Engineer: The binder covers parts of two helices, plus neighbouring strands and loops, on a VRR-NUC domain-containing protein from Actinomycetes.

Target: MGEHRITEAELQQRIVQAAGLYGWRVAHFRPARTVQGWRTPMQGDVGVPDLILARDGRVLLAELKSDRGRPTPDQELWLEALGDHGRLWRPADWIKINSELLRRHR

Starting antibody Fv: VH: EVQLVESGGGLVQPGGSLRLSCAASGFILIDKNIHWVRQAPGKGLEWVARILPYFGLINYADSVKGRFTISADTSKNTAYLQMNSLRAEDTAVYYCARGGSPDLGRAFGYWGQGTLVTVSS VL: DIQMTQSPSSLSASVGDRVTITCRASQDVFFSLAWYQQKPGKAPKLLIYSADNLQSGVPSRFSGSGSGTDFTLTISSLQPEDFATYYCQQSYSLPYTFGQGTKVEIK

A model of the two together, with the target as the first chain:
């Protein structure tokens, strides 16, 4: 396997494409322009993961980062609260991500 | 430096009670999963309980449910395991561990030194 | 609950040997598998997380592989400090469960 380097946005594209192909319902939070710049419009606790994925009663909420990016403290709290349903995914994880999205739980 | 230090172990009769403490330093306990894992003499590891104090999330192994209570005092940065109705099979070294961040696949990256609980007549 | 079964339960090896320990989960845990080393009187030490990621500070002679239900810890060239008991642990769902351990002894 050769070295592969993609952006967080490219990773998101791959995930959304693969998830759709494998039968997942996918939603992602998109930033919107505000007076403070680009922000995700929401009420409640900040730091919600980027993606919601659902299939066959299984739910994942995934925070995407570049290979060097780190979750903020609020993002970490979200991932901890989500337990088994939370994911922190980076481009280097692509093979594991694709495998998880493909495989069905029985 | 992240450290976890257990205390409160000792000898107790069956049916008795003990309270274990897990004092945390080098991090703030309120937003971290703290686990108790025990190891009977000469045996393997058994997960016992966890707490995430920020959300008040608590889980127990079936073997201790109803007898043990996990709690935290965030002002003292300390977690506790209250063990009631103790049985001989509860004899073990009790470790507290911090659940790893999502970067560690939720593995236990930090462990205390353990405290021995002996339940015998 | 997810049962974790290690093989072998013990082994004897010499310094320099390649050592392989296997771990099987009773159901799919994907990549949520950790390996720990424990020496007598000490707490477990994390070696491998997420099946194949080396924890910081762990020598590169340790490696992990596998996914789903079948996992392997390999020590490529056993050193004197590696004589210990090794545990796998699934971190996929509570209750987190451990294998029964593999004791690696000096031959």
């Amino acid at each position: 396997m050769g070295e592969h380097r993609i952006t967080e946005a490219e990773l998101q594209q791959r995930i959304v494409q693969a998830a759709g192909l494998y039968g997942w319902r996918v939603a992602h939070f998109r930033p919107a322009r505000t007076v403070q710049g680009w922000r995700t419009p929401m009420q409640g606790d900040v730091g919600v993961p980027d993606l919601i994925l659902a299939r066959d009663g299984r739910v994942l909420l995934a925070e995407l980062k570049s290979d060097r990016g780190r979750p903020t403290p609020d993002q970490e709290l979200w991932l901890e609260a989500l337990g088994d349903h939370g994911r922190l995914w980076r481009p280097a994880d692509w093979i594991k991500i694709n495998s998880e999205l493909l495989r069905r739980h029985r | 430096e992240v450290q976890l230090v257990e205390s409160g172990g000792g000898l107790v009769q069956p049916g008795g009670s003990l309270r274990l403490s897990c004092a945390a330093s080098g991090f703030i306990l309120i937003d971290k999963n703290i686990h108790w894992v025990r190891q009977a003499p000469g045996k393997g590891l058994e997960w016992v309980a966890r707490i995430l104090p920020y959300f008040g999330l608590i889980n127990y192994a079936d073997s201790v449910k109803g007898r043990f209570t996990i709690s935290a005092d965030t002002s003292k940065n300390t977690a506790y395991l209250q063990m009631n109705s103790l049985r001989a099979e509860d004899t073990a070294v009790y470790y507290c561990a911090r659940g790893g961040s999502p970067d560690l696949g939720r593995a236990f990256g930090y462990w205390g030194q353990g405290t021995l609980v002996t339940v015998s007549s | 609950d997810i049962q974790m079964t290690q093989s072998p339960s013990s082994l004897s090896a010499s310094v320099g040997d390649r050592v392989t320990i296997t771990c099987r989960a009773s159901q799919d845990v994907f990549f949520s598998l950790a390996w720990y080393q424990q020496k007598p009187g000490k707490a477990p030490k994390l070696l491998i997380y997420s099946a194949d990621n080396l924890q910081s500070g762990v020598p590169s002679r340790f490696s992990g592989s596998g996914s789903g239900t079948d996992f392997t810890l390999t020590i490529s060239s056993l050193q004197p400090e590696d004589f210990a008991t090794y545990y796998c642990q699934q971190s996929y769902s509570l209750p987190y469960t451990f294998g029964q351990g593999t004791k690696v002894e000096i031959k």

Analyst: Every structure and outcome here is computed, not measured. HC and LC mark the antibody's heavy and light chains, each numbered sequentially; residues without a chain label are the target's.

Engineer: The first candidate has HC D31->L, HC L104->E and LC F31->Y. HC D31 rests against L77, HC L104 has no lasting contact, and LC F31 lies against K96 and S99.

Analyst: It is predicted to be tolerated, so the start remains the running best. HC L31 only grazes L77, HC E104 finds no partner, and LC Y31 keeps K96 but not S99.

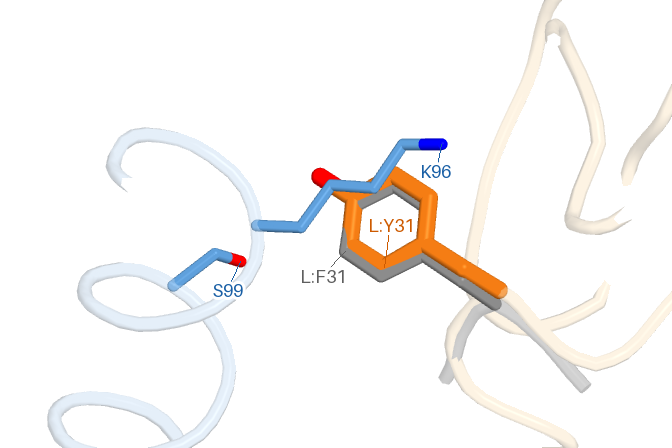
LC F31->Y beside K96 and S99, with the old side chain gray, the new one orange and target residues blue. Throughout, dashed lines are the polar contacts of just the one model drawn; the description keeps to bonds found in a majority of the models.

Engineer: What about HC D31->L and LC F31->Y again, now with LC L94->A? That leucine just brushes D84.

Analyst: This comes out ahead in the prediction and becomes the running best. HC L31 nestles against L77, LC Y31 against K96, and LC A94 has no lasting contact. Leucine plausibly suits the nonpolar L77, but the previous candidate had it too, so trimming LC 94 or retaining HC L104 may matter.

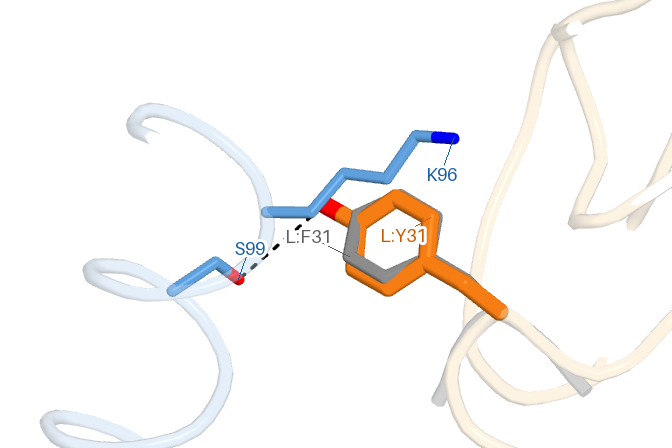
LC F31->Y with K96 and S99.

Engineer: Next are HC K32->Y and HC P102->W. The lysine forms a salt bridge with E76; the proline sits against L79 and L88.

Analyst: The pair is predicted to be damaging, and the binder cannot be placed reliably. Losing the charge pair or crowding the leucines could be responsible.

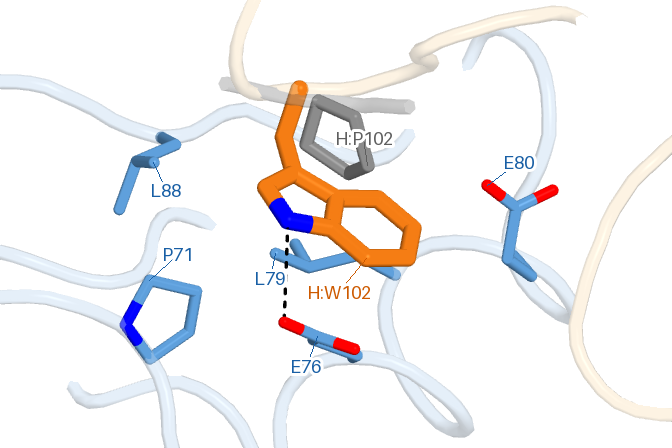
HC P102->W with P71, E76, L79, E80 and L88.

Engineer: And LC F30->G with LC Y31->D? The phenylalanine covers R58, E100 and R103, while the tyrosine meets K96.

Analyst: That falls far behind in the prediction, with no trustworthy structure. Both rings go, probably removing broad contact with those long side chains.

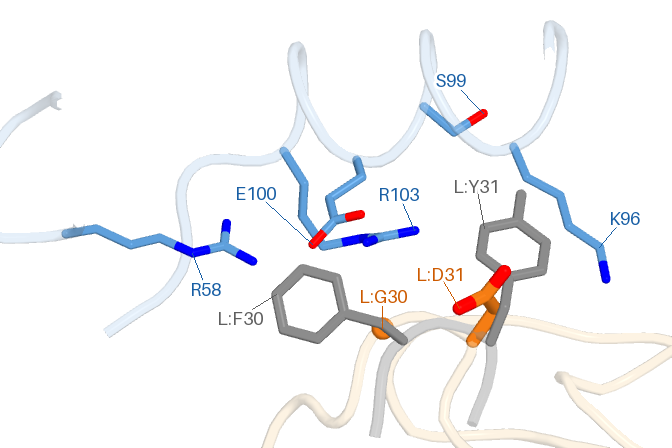
LC F30->G and LC Y31->D with R58, K96, S99, E100 and R103.

Engineer: Consider HC I30->R, HC S101->F and HC L104->S. Only the serine reaches the target, grazing E80.

Analyst: It comes out behind in the prediction. Its placement is uncertain, and the old contacts offer little explanation.

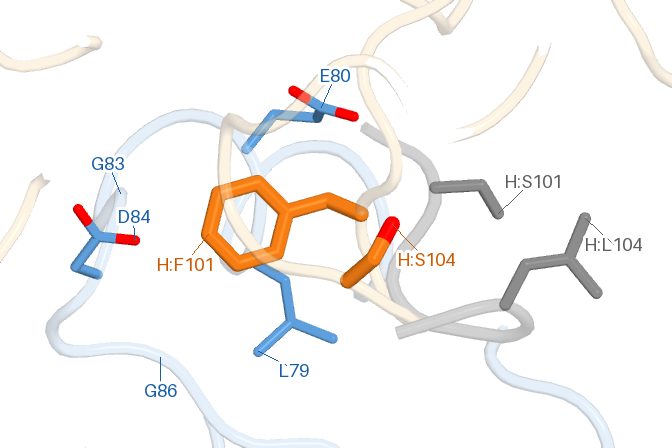
HC S101->F and HC L104->S with L79, E80, G83, D84 and G86.

Engineer: How about HC F55->L and LC Y31->N? These rings lie against L77 and A81, and against K96, respectively.

Analyst: The prediction finds this damaging and gives no dependable arrangement. Smaller side chains may cover both patches less well, though their effects cannot be separated.

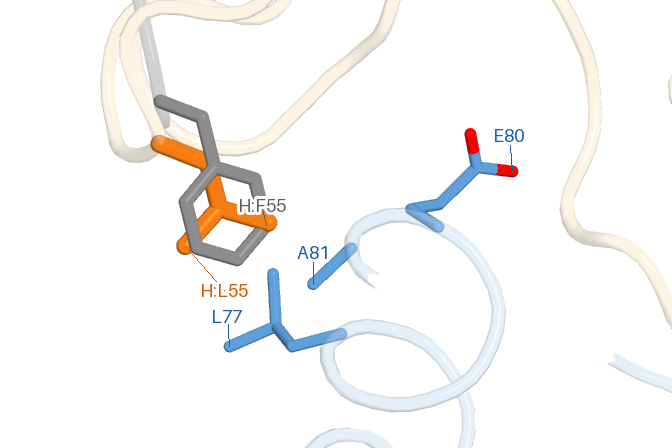
HC F55->L with L77, E80 and A81.

Engineer: Suppose HC I30->R and HC S101->F return with HC G109->A. Again, only the serine touches anything, skimming E80.

Analyst: The set is predicted to be tolerated but is not kept. HC F101 settles against L79 and E80, the other two stay unengaged, and LC F30 loses R58. The earlier setback may therefore reflect HC L104->S, or HC A109 may compensate here.

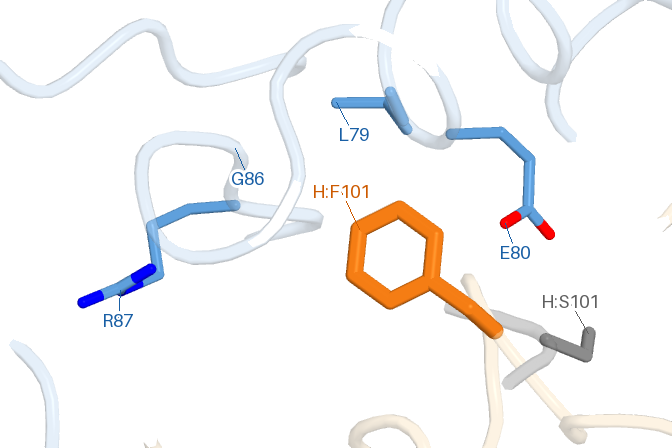
HC S101->F with L79, E80, G86 and R87.

Engineer: Now LC Y31->N with LC S93->L. The tyrosine leans on K96, and the serine brushes D84.

Analyst: The predicted damage is large, and no reliable complex emerges. Each candidate lacking a ring at LC 31 has lost ground so far, though always with another mutation present.

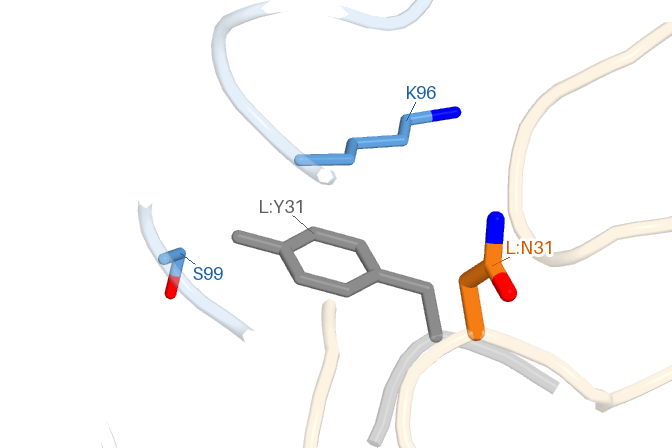
LC Y31->N with K96 and S99.

Engineer: What of HC G100->R, HC P102->N and LC F30->L? The glycine grazes E80, the proline meets L79 and L88, and the phenylalanine covers R58, E100 and R103.

Analyst: It comes out level in the prediction, so the running best stands. HC R100 has no partner, HC N102 only skims the surface, and LC L30 retains E100 and R103. HC D103 loses its salt bridge to R90, but HC L104 moves onto L79 and L88 and HC R106 pairs with D84, perhaps compensating.

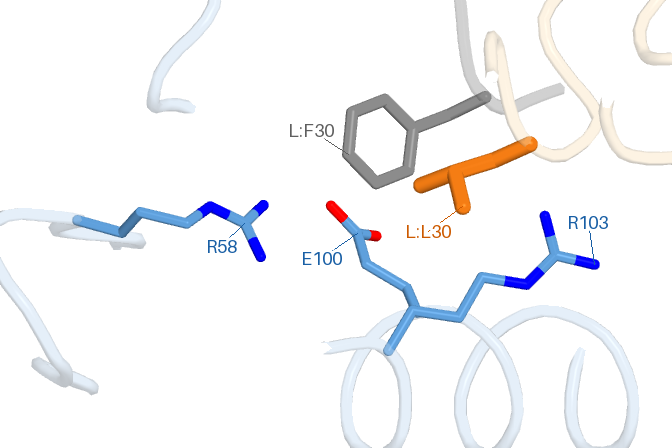
LC F30->L with R58, E100 and R103.

Engineer: Then there are HC G99->F and HC G109->A. Neither glycine has a lasting target contact.

Analyst: This comes out far ahead in the prediction and is the new running best. Neither new residue engages the target, yet HC N33 gains backbone hydrogen bonds with E80 and HC L52 reaches A81. HC D103 escapes the like charge of E76, while HC R106 leaves L79 and E80 and now pairs with D84. Replacing flexible glycines may reshape or steady CDR-H3. HC G109->A brought no gain in its earlier combination, which hints at the phenylalanine without isolating it.

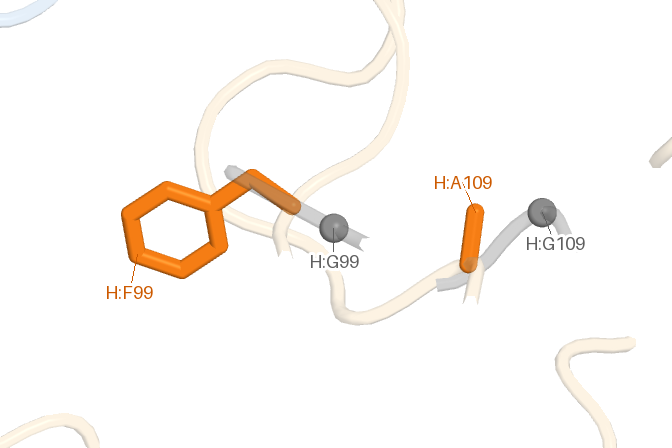
HC G99->F and HC G109->A, with no target residue close enough to draw.

Engineer: Take HC K32->R, HC F55->W and HC D103->E. The lysine pairs with E76 and touches E80, the ring covers L77 and A81, and the aspartate pairs with R90.

Analyst: These are predicted to be damaging together. HC R32 bridges to E76 and E80, HC W55 keeps the same partners, and HC E103 bridges to R70 and R90. The contacts don't explain the decline.

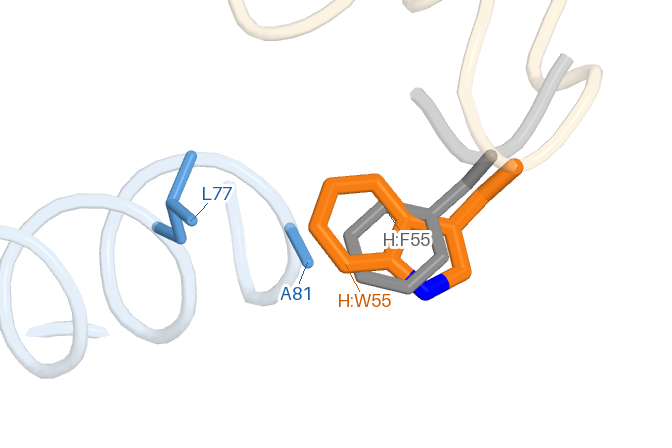
HC F55->W with L77 and A81.

Engineer: And HC D103->E, HC R106->Y and LC Y31->D? The aspartate pairs with R90, the arginine pairs with D84 near the like-charged R87, and the tyrosine rests on K96.

Analyst: The candidate lands far behind in the prediction, and the binder shifts. HC E103 keeps R90, but HC Y106 trades its salt bridge for a hydrogen bond to the G83 backbone. LC D31 pairs with R58 and R103, close to the negative E100. LC D28 loses R103, and LC F30 loses E100 and R103, so the new charge pairs may cost a better fit.

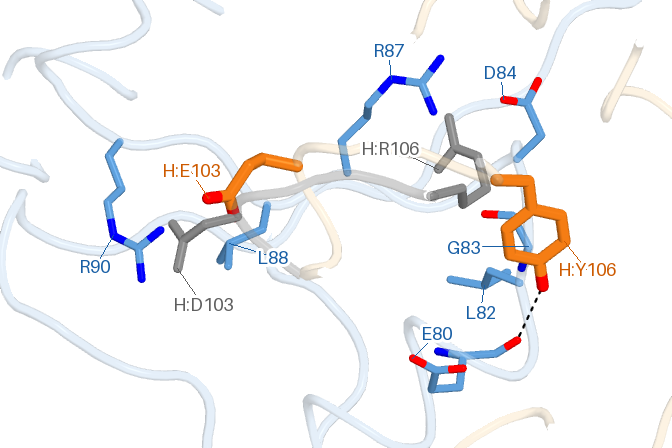
HC R106->Y and HC D103->E with E80, G83, D84, R87 and R90.

Engineer: What happens with LC Q27->T and LC F30->E? The glutamine has no lasting contact; the ring spans R58, E100, R103 and H105.

Analyst: It comes out behind in the prediction. LC T27 stays unengaged. LC E30 bridges to R58 and hydrogen-bonds to H105, but sits near E100, and LC Y92 loses its hydrogen bond to R58. This patch of mixed charges probably prefers a nonpolar partner.

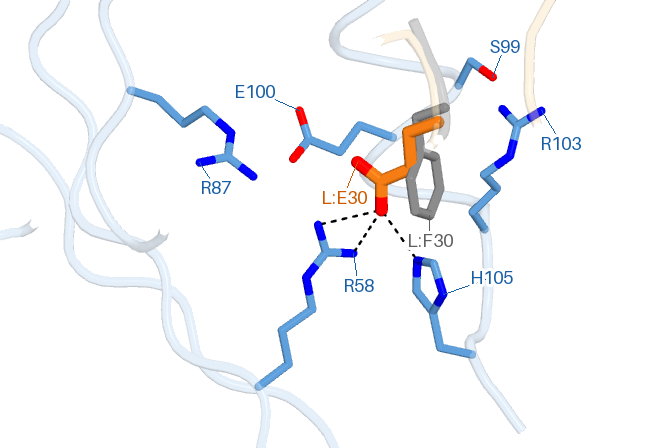
LC F30->E with R58, E100, R103 and H105.

Engineer: Next, LC D52->W and LC A94->K. The aspartate pairs with K96, and the alanine now has a backbone hydrogen bond with D84.

Analyst: The combination is predicted to be severely damaging. LC K94 adds a salt bridge to D84, and LC Y31 gains hydrogen bonds to W89 and E100. However, LC W52 merely lies against K96, and LC S50 loses its hydrogen bond there. Stripping K96 of polar partners is a likely cost.

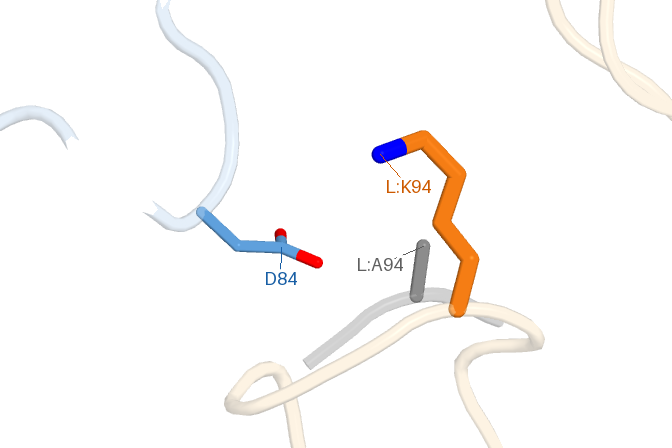
LC A94->K with D84.

Engineer: How do HC L52->R and LC F30->D fare? The leucine sits on E80 and A81, the phenylalanine on R58, E100, R103 and H105.

Analyst: They fall far behind in the prediction, without a credible placement. Both put charge where nonpolar side chains fitted, and the aspartate could repel E100.

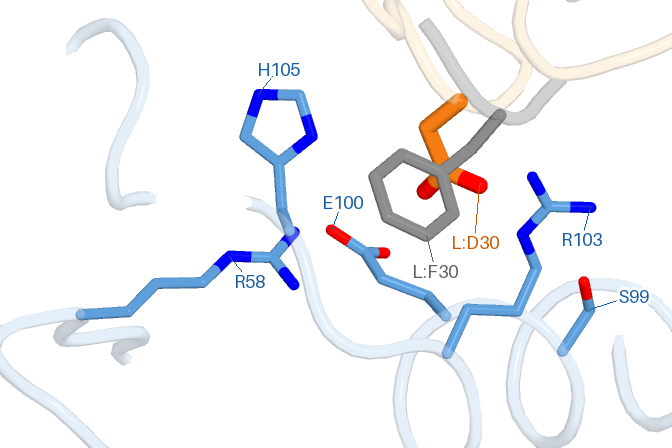
LC F30->D, laid onto the earlier design's pose, with R58, E100, R103 and H105.

Engineer: Consider HC F55->V, HC P102->R and HC D103->N. The originals meet L77 and A81, L79 and L88, and R90, respectively.

Analyst: The prediction rates this as damaging. HC V55 and HC R102 hold no lasting contact, and HC N103 only brushes L88. Losing nonpolar cover along with the salt bridge probably accounts for it.

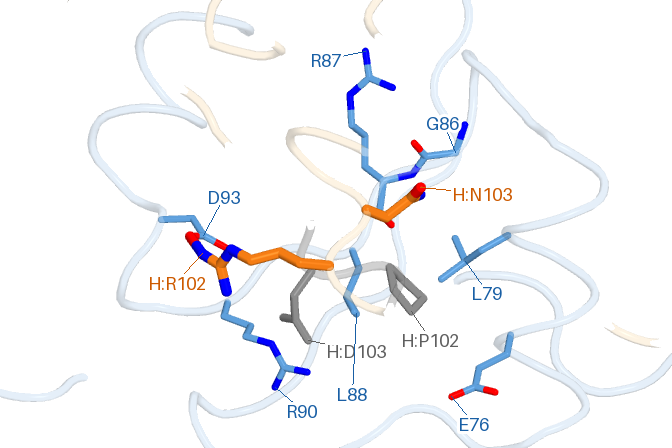
HC P102->R and HC D103->N with E76, L79, L88 and R90.

Engineer: And HC F55->S, HC R106->Y and LC S93->I? The ring covers L77 and A81, the arginine pairs with D84, and the serine grazes D84.

Analyst: This comes out far behind in the prediction. HC S55 loses its patch, HC Y106 hydrogen-bonds to the G86 backbone instead of pairing with D84, and LC I93 still only grazes D84. The missing ring and charge are the likely causes.

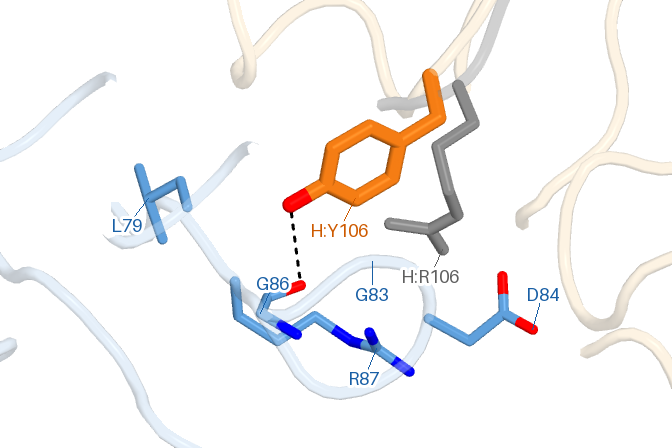
HC R106->Y with L79, G83, D84, G86 and R87.

Engineer: Which design is best overall?

Analyst: The one carrying HC D31->L, HC G99->F, HC G109->A, LC F31->Y and LC L94->A. It comes out far ahead of the start in the prediction, with moderate confidence in its interface.

Final design: VH: EVQLVESGGGLVQPGGSLRLSCAASGFILILKNIHWVRQAPGKGLEWVARILPYFGLINYADSVKGRFTISADTSKNTAYLQMNSLRAEDTAVYYCARFGSPDLGRAFAYWGQGTLVTVSS VL: DIQMTQSPSSLSASVGDRVTITCRASQDVFYSLAWYQQKPGKAPKLLIYSADNLQSGVPSRFSGSGSGTDFTLTISSLQPEDFATYYCQQSYSAPYTFGQGTKVEIK

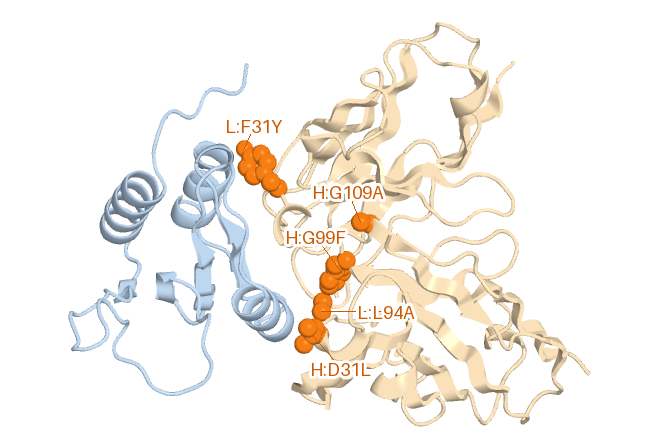
The whole final complex, with the target pale blue, the binder pale orange and side chains that differ from the start as orange spheres.

Engineer: So what does this target want?

Analyst: The predictions favor nonpolar cover for L77 and A81 from HC L31, L52, Y54 and F55, with HC N33 hydrogen-bonding to E80. They favor an uncharged, nonpolar LC 30, phenylalanine or possibly leucine, over E100 and R103, and a ring at LC 31 against K96. The favored charge pairs are HC K32 with E76, HC R106 with D84, LC D28 with R103 and LC D52 with K96; HC D103 with R90 appears more negotiable. Away from the contacts, they favor phenylalanine at HC 99 together with alanine at HC 109.

Since mutations always came in groups, single-position lessons are inferences. Still, the predictions argue against acids at LC 30 or 31, shrinking HC F55, swapping HC R106 for tyrosine, and adding salt bridges at the expense of an existing fit.